Designing a minibinder against ribosome-binding factor A

An exposed leucine on a strand marks this binding site on ribosome-binding factor A from Phycisphaerae, offering a greasy surface amid helices and loops. We follow a 65-residue helical minibinder as its mutations are compared with the running best. Every structure here is computed rather than measured, as is every verdict on whether binding rises, falls or holds.

Target sequence: MSIRAQQVGSEIHEAVQMALSRGDLHDPRIRGLITVTGVTVTDDLAEAQVSVSVLPAVHAELTMHGLRSAAPLLRREVTRRVRMRTVPRLTFRLDDSLKKQAAVAAAIREAVGDAPADAAAPSADVQDHPGGDESS

Starting binder: PPPLTDDQELVLPHLTEMAKSFKGPESLDGIGKAAFERLKAQGVDLGVTEEEFVRLRRLAIRMAQ

Predicted complex (target, then binder):
């Protein structure tokens, strides 16, 4: 991967995030907190794949349709913000990594917290019974 | 300080990733405020208040350093 493609990707990342946060994207399908998690630009600088996360997740699929429909408009907004002769065509992919991070944090909190949740599942009572009857 | 709620735990990584994206003089506070105003206008509820969102954004900026 070329250094030029990486530099272009970094500039597109910032410009797209700015446009999504402040832009006049009026497509009602674009909803929620949209975070650009990565941009990968081809070495010929023709295409840029923009990975995004959407919160709440229920809006993700419809938002992706809206973003793909708005891609030419977003490309024009990026062109206004970055100093390039040619801005790559934008494609969008959904990224679930931030959702997975939150799910892991919640699971850790439940496992560590004050929950009697070692017994939360119906089968957890097995631990309580063996201690009482088996050792004596 | 009180632990983060489940909703705040969902929001914080998004704000942290946004904070990592910006390297210019543009205020990260301005971007976060604009994002919250868009969500409010859309009727999207993240389960956090505006004050909580601002606090999470400031935390996210520190974590991104």
């Amino acid at each position: 991967m070329s250094i030029r493609a990486q530099q272009v990707g970094s500039e597109i990342h910032e410009a797209v995030q700015m446009a999504l946060s402040r832009g006049d994207l009026h497509d009602p399908r674009i909803r929620g907190l949209i975070t650009v998690t990565g941009v990968t630009v081809t070495d010929d600088l023709a295409e840029a794949q923009v990975s995004v996360s959407v919160l709440p997740a229920v809006h993700a699929e419809l938002t992706m349709h809206g973003l793909r429909s708005a891609a030419p408009l977003l490309r024009r907004e990026v062109t206004r913000r970055v100093r390039m002769r040619t801005v790559p065509r934008l494609t969008f992919r959904l990224d679930d990594s931030l959702k997975k991070q939150a799910a892991v944090a919640a699971a850790i909190r439940e496992a560590v917290g004050d929950a009697p949740a070692d017994a939360a599942a119906p089968s957890a009572d097995v631990q309580d019974h063996p201690g009482g009857d088996e050792s004596s | 300080p009180p632990p983060l709620t489940d909703d705040q735990e969902l929001v914080l990584p998004h704000l942290t990733e946004m904070a990592k994206s910006f390297k210019g003089p543009e205020s990260l506070d301005g971007i976060g405020k604009a994002a919250f105003e868009r969500l409010k206008a859309q009727g999207v509820d993240l389960g956090v208040t505006e004050e909580e969102f601002v606090r999470l954004r400031r935390l996210a900026i520190r974590m991104a350093q």

That leucine is target L55. At the start, binder L10, V11 and H14 meet it from the first helix, and L46 from a loop. Elsewhere, binder F22 lies against a target helix, and Q42 hydrogen-bonds to the backbone of a target loop.

With the first candidate, E9K, E17G, F22M and V44I, predicted binding is essentially unaffected. K9 puts a like charge beside target R109 in place of a salt bridge, and G17 only grazes target T35. In the binder's loops, M22 keeps the phenylalanine's partners and I44 still meets target P56 and H59, suggesting that both positions accept another hydrophobic residue. The starting design stays.

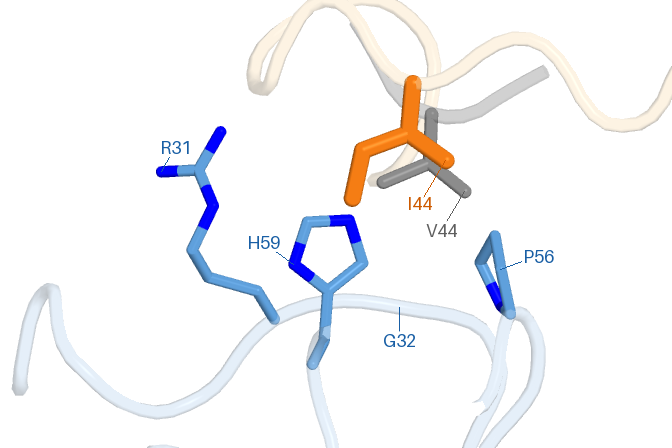
V44I beside target R31, G32, P56 and H59, with the old side chain gray, the new one orange and the target's residues blue. The close-ups each come from a single predicted structure, whose polar contacts are dashed; the description keeps to bonds found in a majority of the models.

The E17D, S21D, E26Y and L39V candidate's predicted engagement with the target fades, and it is dropped. The shorter D17 hardly reaches target T35, and binder D6 loses its salt bridge to target R109. Yet D21 still hydrogen-bonds to target H13 and V39 keeps the leucine's contacts, so the cause is unclear.

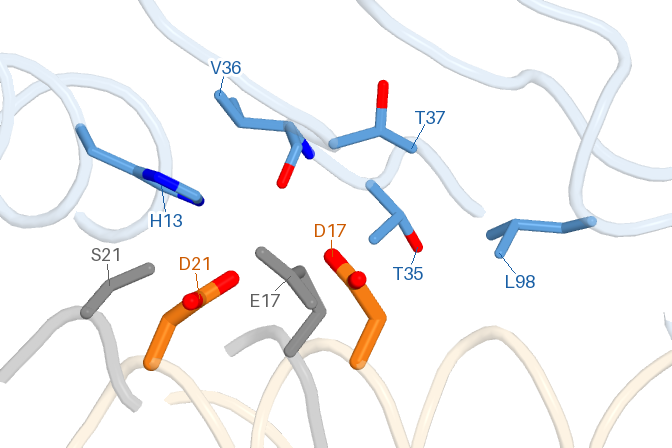
S21D and E17D near target H13, T35, V36, T37 and L98.

With H14F, E17Q, A34P and L46Q, the modelled hold on the target loosens. F14 covers much the same strand surface as histidine, and Q17 adds a hydrogen bond to the backbone of target V36. However, Q46 loses target L33, and proline may distort the binder's second helix. None is kept.

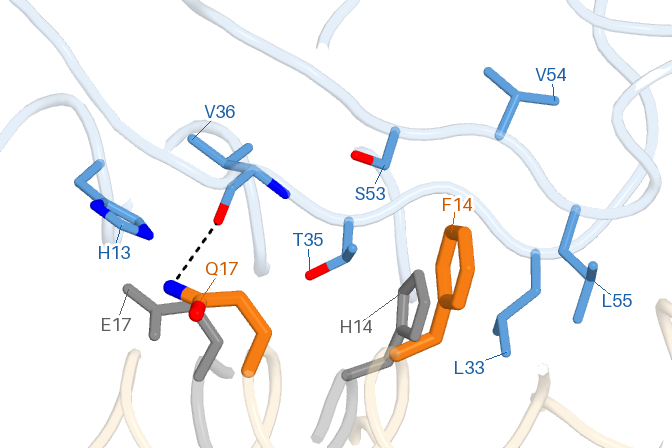
H14F and E17Q with target L33, T35, V36, S53 and L55.

Versus the running best, the L10A, M18L and L46H candidate is predicted to be by far the weaker binder. No reliable placement emerges, so only the old contacts can guide us. Binder L10 and L46 both cover target L55, while binder M18 rests on target Q17 and T35. Disturbing them together plausibly removes too much hydrophobic packing.

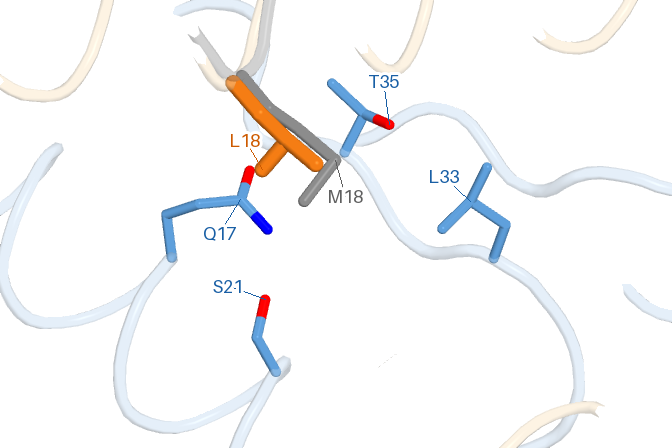
M18L, overlaid on the running best's pose, near target Q17, S21, L33 and T35.

Incorporating H14Y, L15N, E26W and V44T is expected to reduce affinity sharply. Again the binder's position is uncertain. Tyrosine may crowd the strand surface where H14 sits, and threonine brings a hydroxyl to where V44 meets target P56, but neither explanation is isolated. The starting design remains the running best.

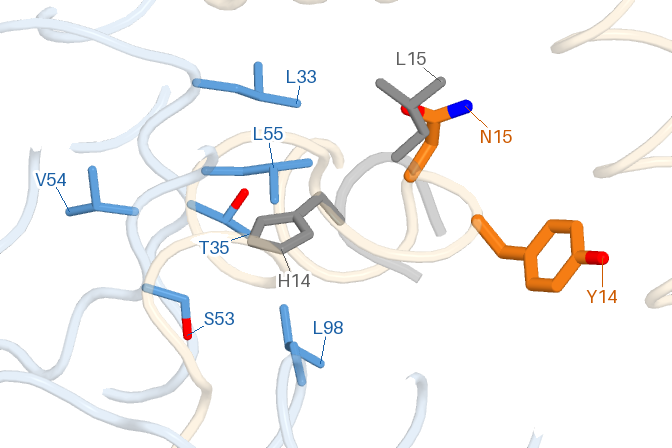
H14Y and L15N, overlaid on the running best's pose, near target L33, T35, S53, L55 and L98.

Should the binder carry L4P, E17A and S27A, its predicted affinity rises. On the first helix, A17 nestles against target L98, whereas glutamate lay on target T35. P4 and A27 contribute little contact. Binder H14 gains a hydrogen bond to target S53, and D7 reaches target L55 and P56, although the D6 salt bridge goes. A small residue at 17 may help the helix settle. All three mutations are carried forward.

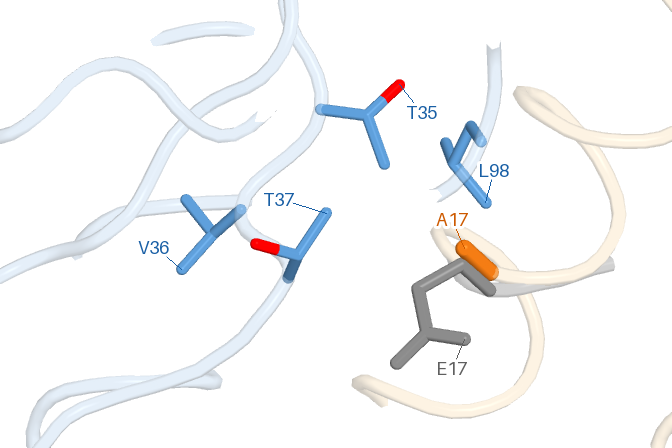
E17A among target T35, V36, T37 and L98.

As for L10E, P13F, A34E and R38Q, computed binding is about the same. The binder shifts, with E10 still against target L55 and F13 now lying on helical target residues Q101, A102 and A105. Q38 leaves target G23, and binder H14 loses its new hydrogen bond. Gains and losses may cancel, and the running best stands.

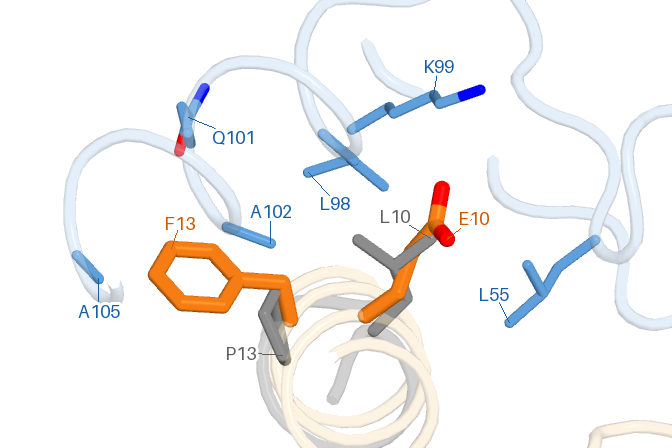
L10E and P13F with target L55, K99, Q101, A102 and A105.

The P3R, M18H and L46Q candidate's modelled engagement fades greatly. Position 3 stays clear of the target, and H18 actually adds a hydrogen bond to target T35. Q46, however, abandons target L55 and P56. Losing that nonpolar cover, or burying a polar histidine, could outweigh the new bond, since polar groups must give up water to enter an interface.

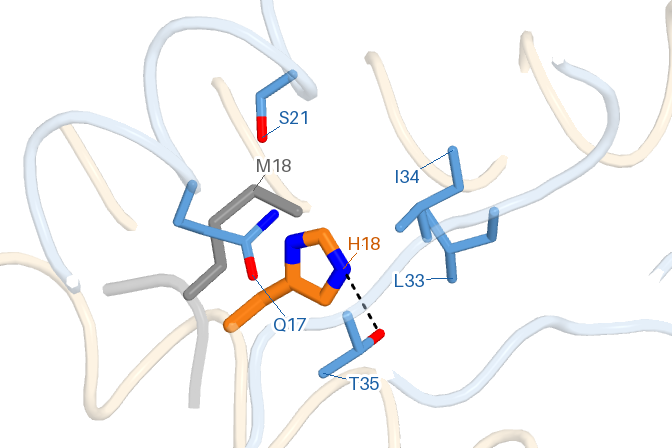
M18H beside target Q17, L33 and T35.

With F22W, D45M and L46D, the predicted hold loosens. The binder moves, and W22 retains target M18 but loses target E14 and Q17. Neither M45 nor D46 makes lasting contact. As before, a polar replacement for L46 appears poorly suited to target L55 and P56, though the tryptophan may share the blame.

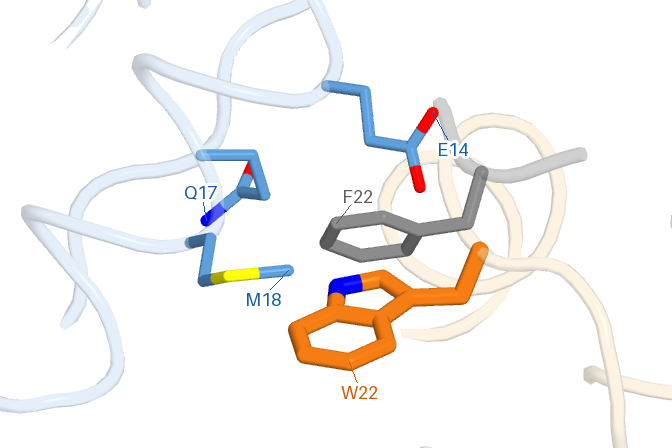
F22W against target E14, Q17 and M18.

Against the running best, the D7K, V11M, F22E and K23F candidate is computed to be a much weaker binder, with no dependable pose. K23F removes a salt bridge to target E11, while F22E puts a negative charge where the ring met target E14. That acidic helix plausibly repels the altered loop.

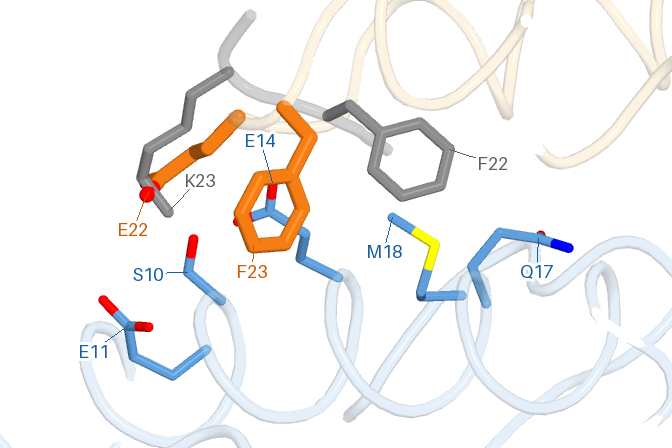
K23F and F22E, overlaid on the running best's pose, near target E11, E14, Q17 and M18.

Incorporating D7Q, A17Q and A34E is predicted to reduce affinity. Q7 keeps target P56 but loses L55, Q17 trades target L98 for T35 and T37, and position 34 remains off the interface. This fits a preference for alanine at 17 without proving it, and the alanine stays.

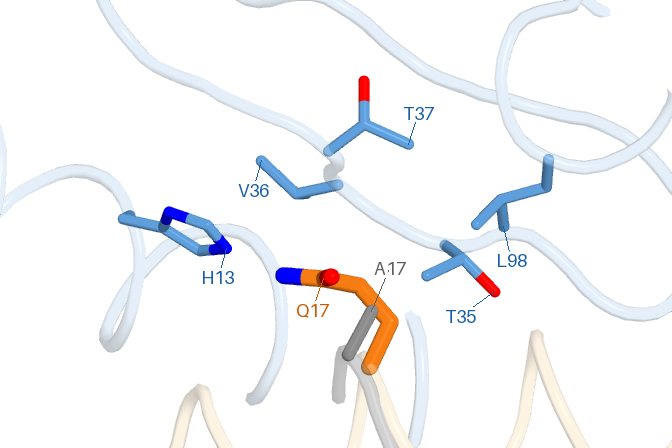
A17Q near target T35, T37 and L98.

Should the second helix carry A27P, A35I, L39Y and Q42E, the binder's expected affinity falls. P27 and I35 make no stable contact, and Y39 keeps the leucine's partners. The clearest loss is at 42, whose hydrogen bonds to the backbone of target I30 and G32 disappear. Glutamine's amide can donate hydrogens to backbone carbonyls and charged glutamate cannot, which may explain the decline.

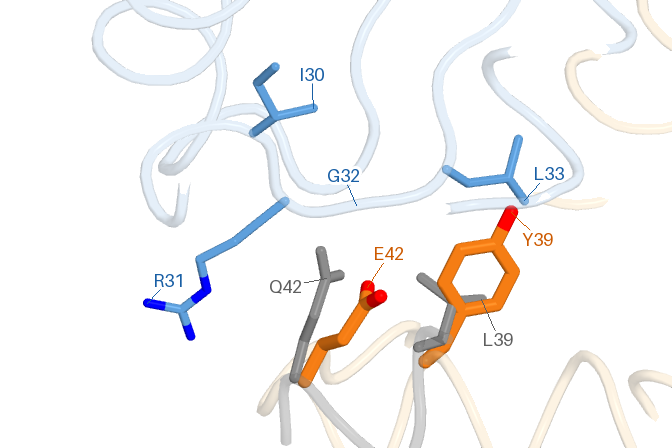
Q42E and L39Y beside target I30, R31, G32 and L33.

In the case of P13V, L39V and V54A, predicted binding improves. Where proline only brushed target L98, V13 fits against L98, Q101 and A102. V39 still meets target G32 and L33, and A54, on the third helix, lies outside the interface. Binder A35 gains target S21, while D7 loses its packing. The added nonpolar contact at 13 is a plausible contributor, and this candidate becomes the running best.

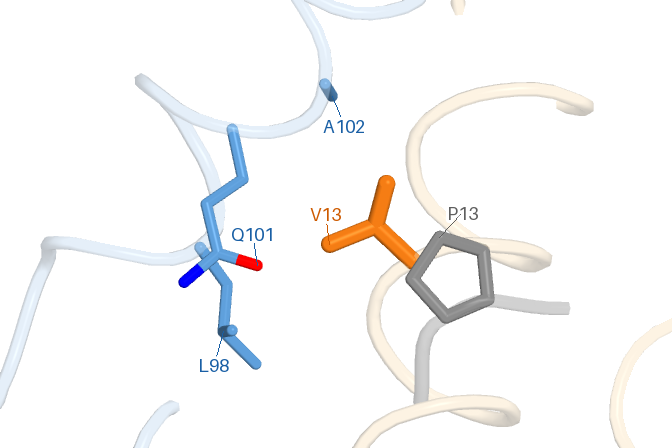
P13V against target L98, Q101 and A102.

The P4L, F53Y, L59E and M63L candidate's computed engagement intensifies. The restored L4 has less contact with target R109 than proline did, Y53 only skims target L33 as phenylalanine did, and positions 59 and 63 stay away from the target. Binder H14 gains a hydrogen bond to target S53, while binder S21 swaps one to target H13 for packing. These contacts do not clearly explain the gain. All four mutations are kept.

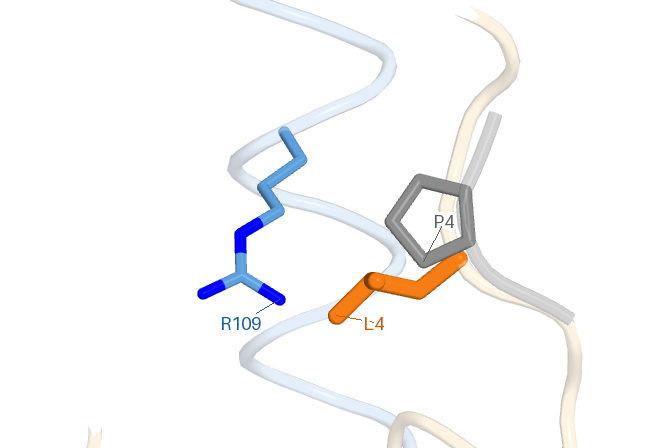
P4L beside target R109.

With F22M, K23Y and V44T, the modelled hold loosens. M22 preserves the packing, and Y23 keeps a backbone hydrogen bond to target E14. T44 retains target P56 but loses R31 and H59. Threonine is nearly valine's shape, so its polarity is a reasonable suspect, especially as isoleucine was tolerated here alongside M22.

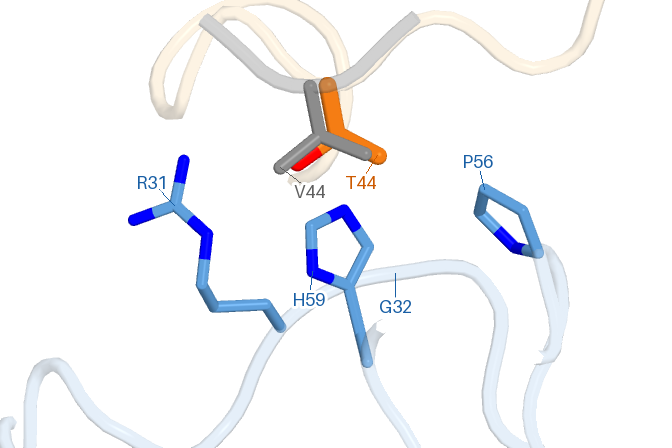
V44T among target R31, G32, P56 and H59.

Versus the running best, the L10I, F22L, I31L and Q42P candidate is predicted to bind far more weakly. I10 keeps its partners, but L22 loses target E14 and L31 loses target M18. P42 gives up all of glutamine's hydrogen bonds to the target loop and may also disrupt its own helix, making it a likely contributor.

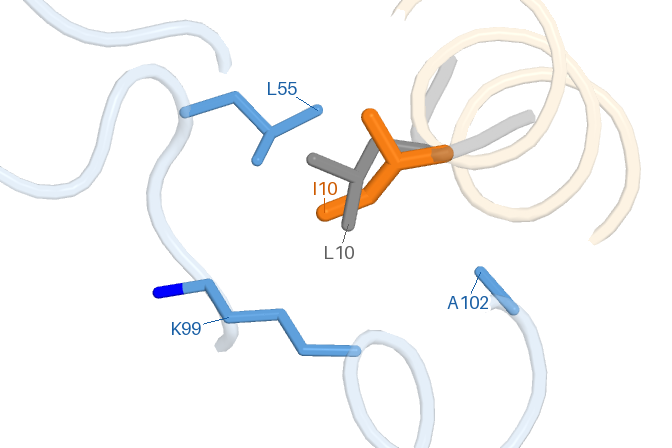
L10I with target L55, K99 and A102.

Incorporating L10F, F22W, V39L and D45L is expected to reduce affinity greatly. Positions 10, 39 and 45 keep the same neighbours, while W22 loses target M18 and binder K23 loses its backbone hydrogen bond to target E14. The larger rings may fit poorly, though these modest changes hardly explain so large a drop.

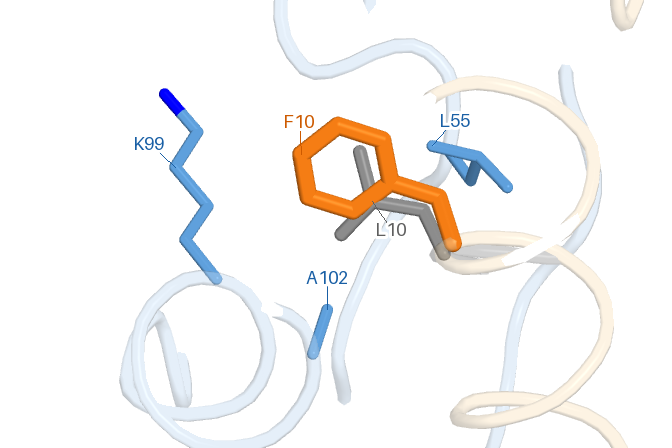
L10F with target L55, K99 and A102.

The best design overall is therefore the one that P4L, F53Y, L59E and M63L produce. It differs from the start by P13V, E17A, S27A, L39V, F53Y, V54A, L59E and M63L, and is predicted to bind far better, with a confidently modelled interface.

Final binder: PPPLTDDQELVLVHLTAMAKSFKGPEALDGIGKAAFERVKAQGVDLGVTEEEYARLRREAIRLAQ

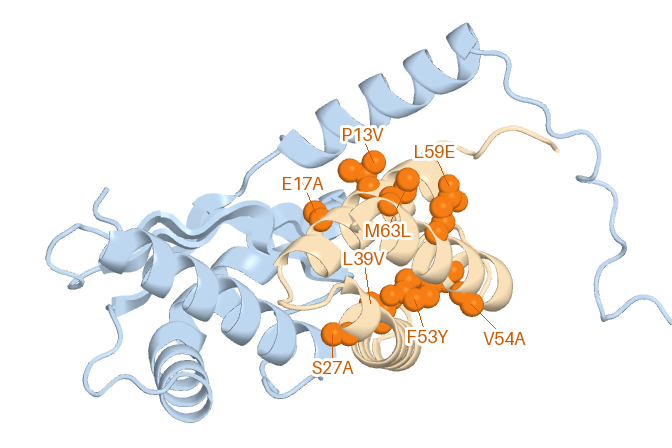
The final complex, with the target pale blue, the binder pale orange and side chains that differ from the start as orange spheres.

The predictions favor a binder that covers target L33, L55 and P56 with moderately sized hydrophobic side chains, here L10, V39, V44 and L46. Position 10 seems less strict, since one candidate tolerates glutamate there. Compact V13 and A17 suit the target helix around L98. On the other side, binder F22 spans target E14, Q17 and M18, supported by binder M18 and I31, and methionine can make the same contacts at 22.

The favored polar residues have specific partners: binder H14 hydrogen-bonds to target S53, and Q42 to the backbone of target I30 and G32. Binder E9 pairs with target R109, though that bridge appears dispensable.

Because the mutations come in groups, the warnings are inferences. The predictions disfavor polar residues at binder positions 44 and 46, tryptophan, leucine or glutamate at 22, aspartate or glutamine at 17, new prolines in the second helix, and the replacements tried for H14, M18 and Q42.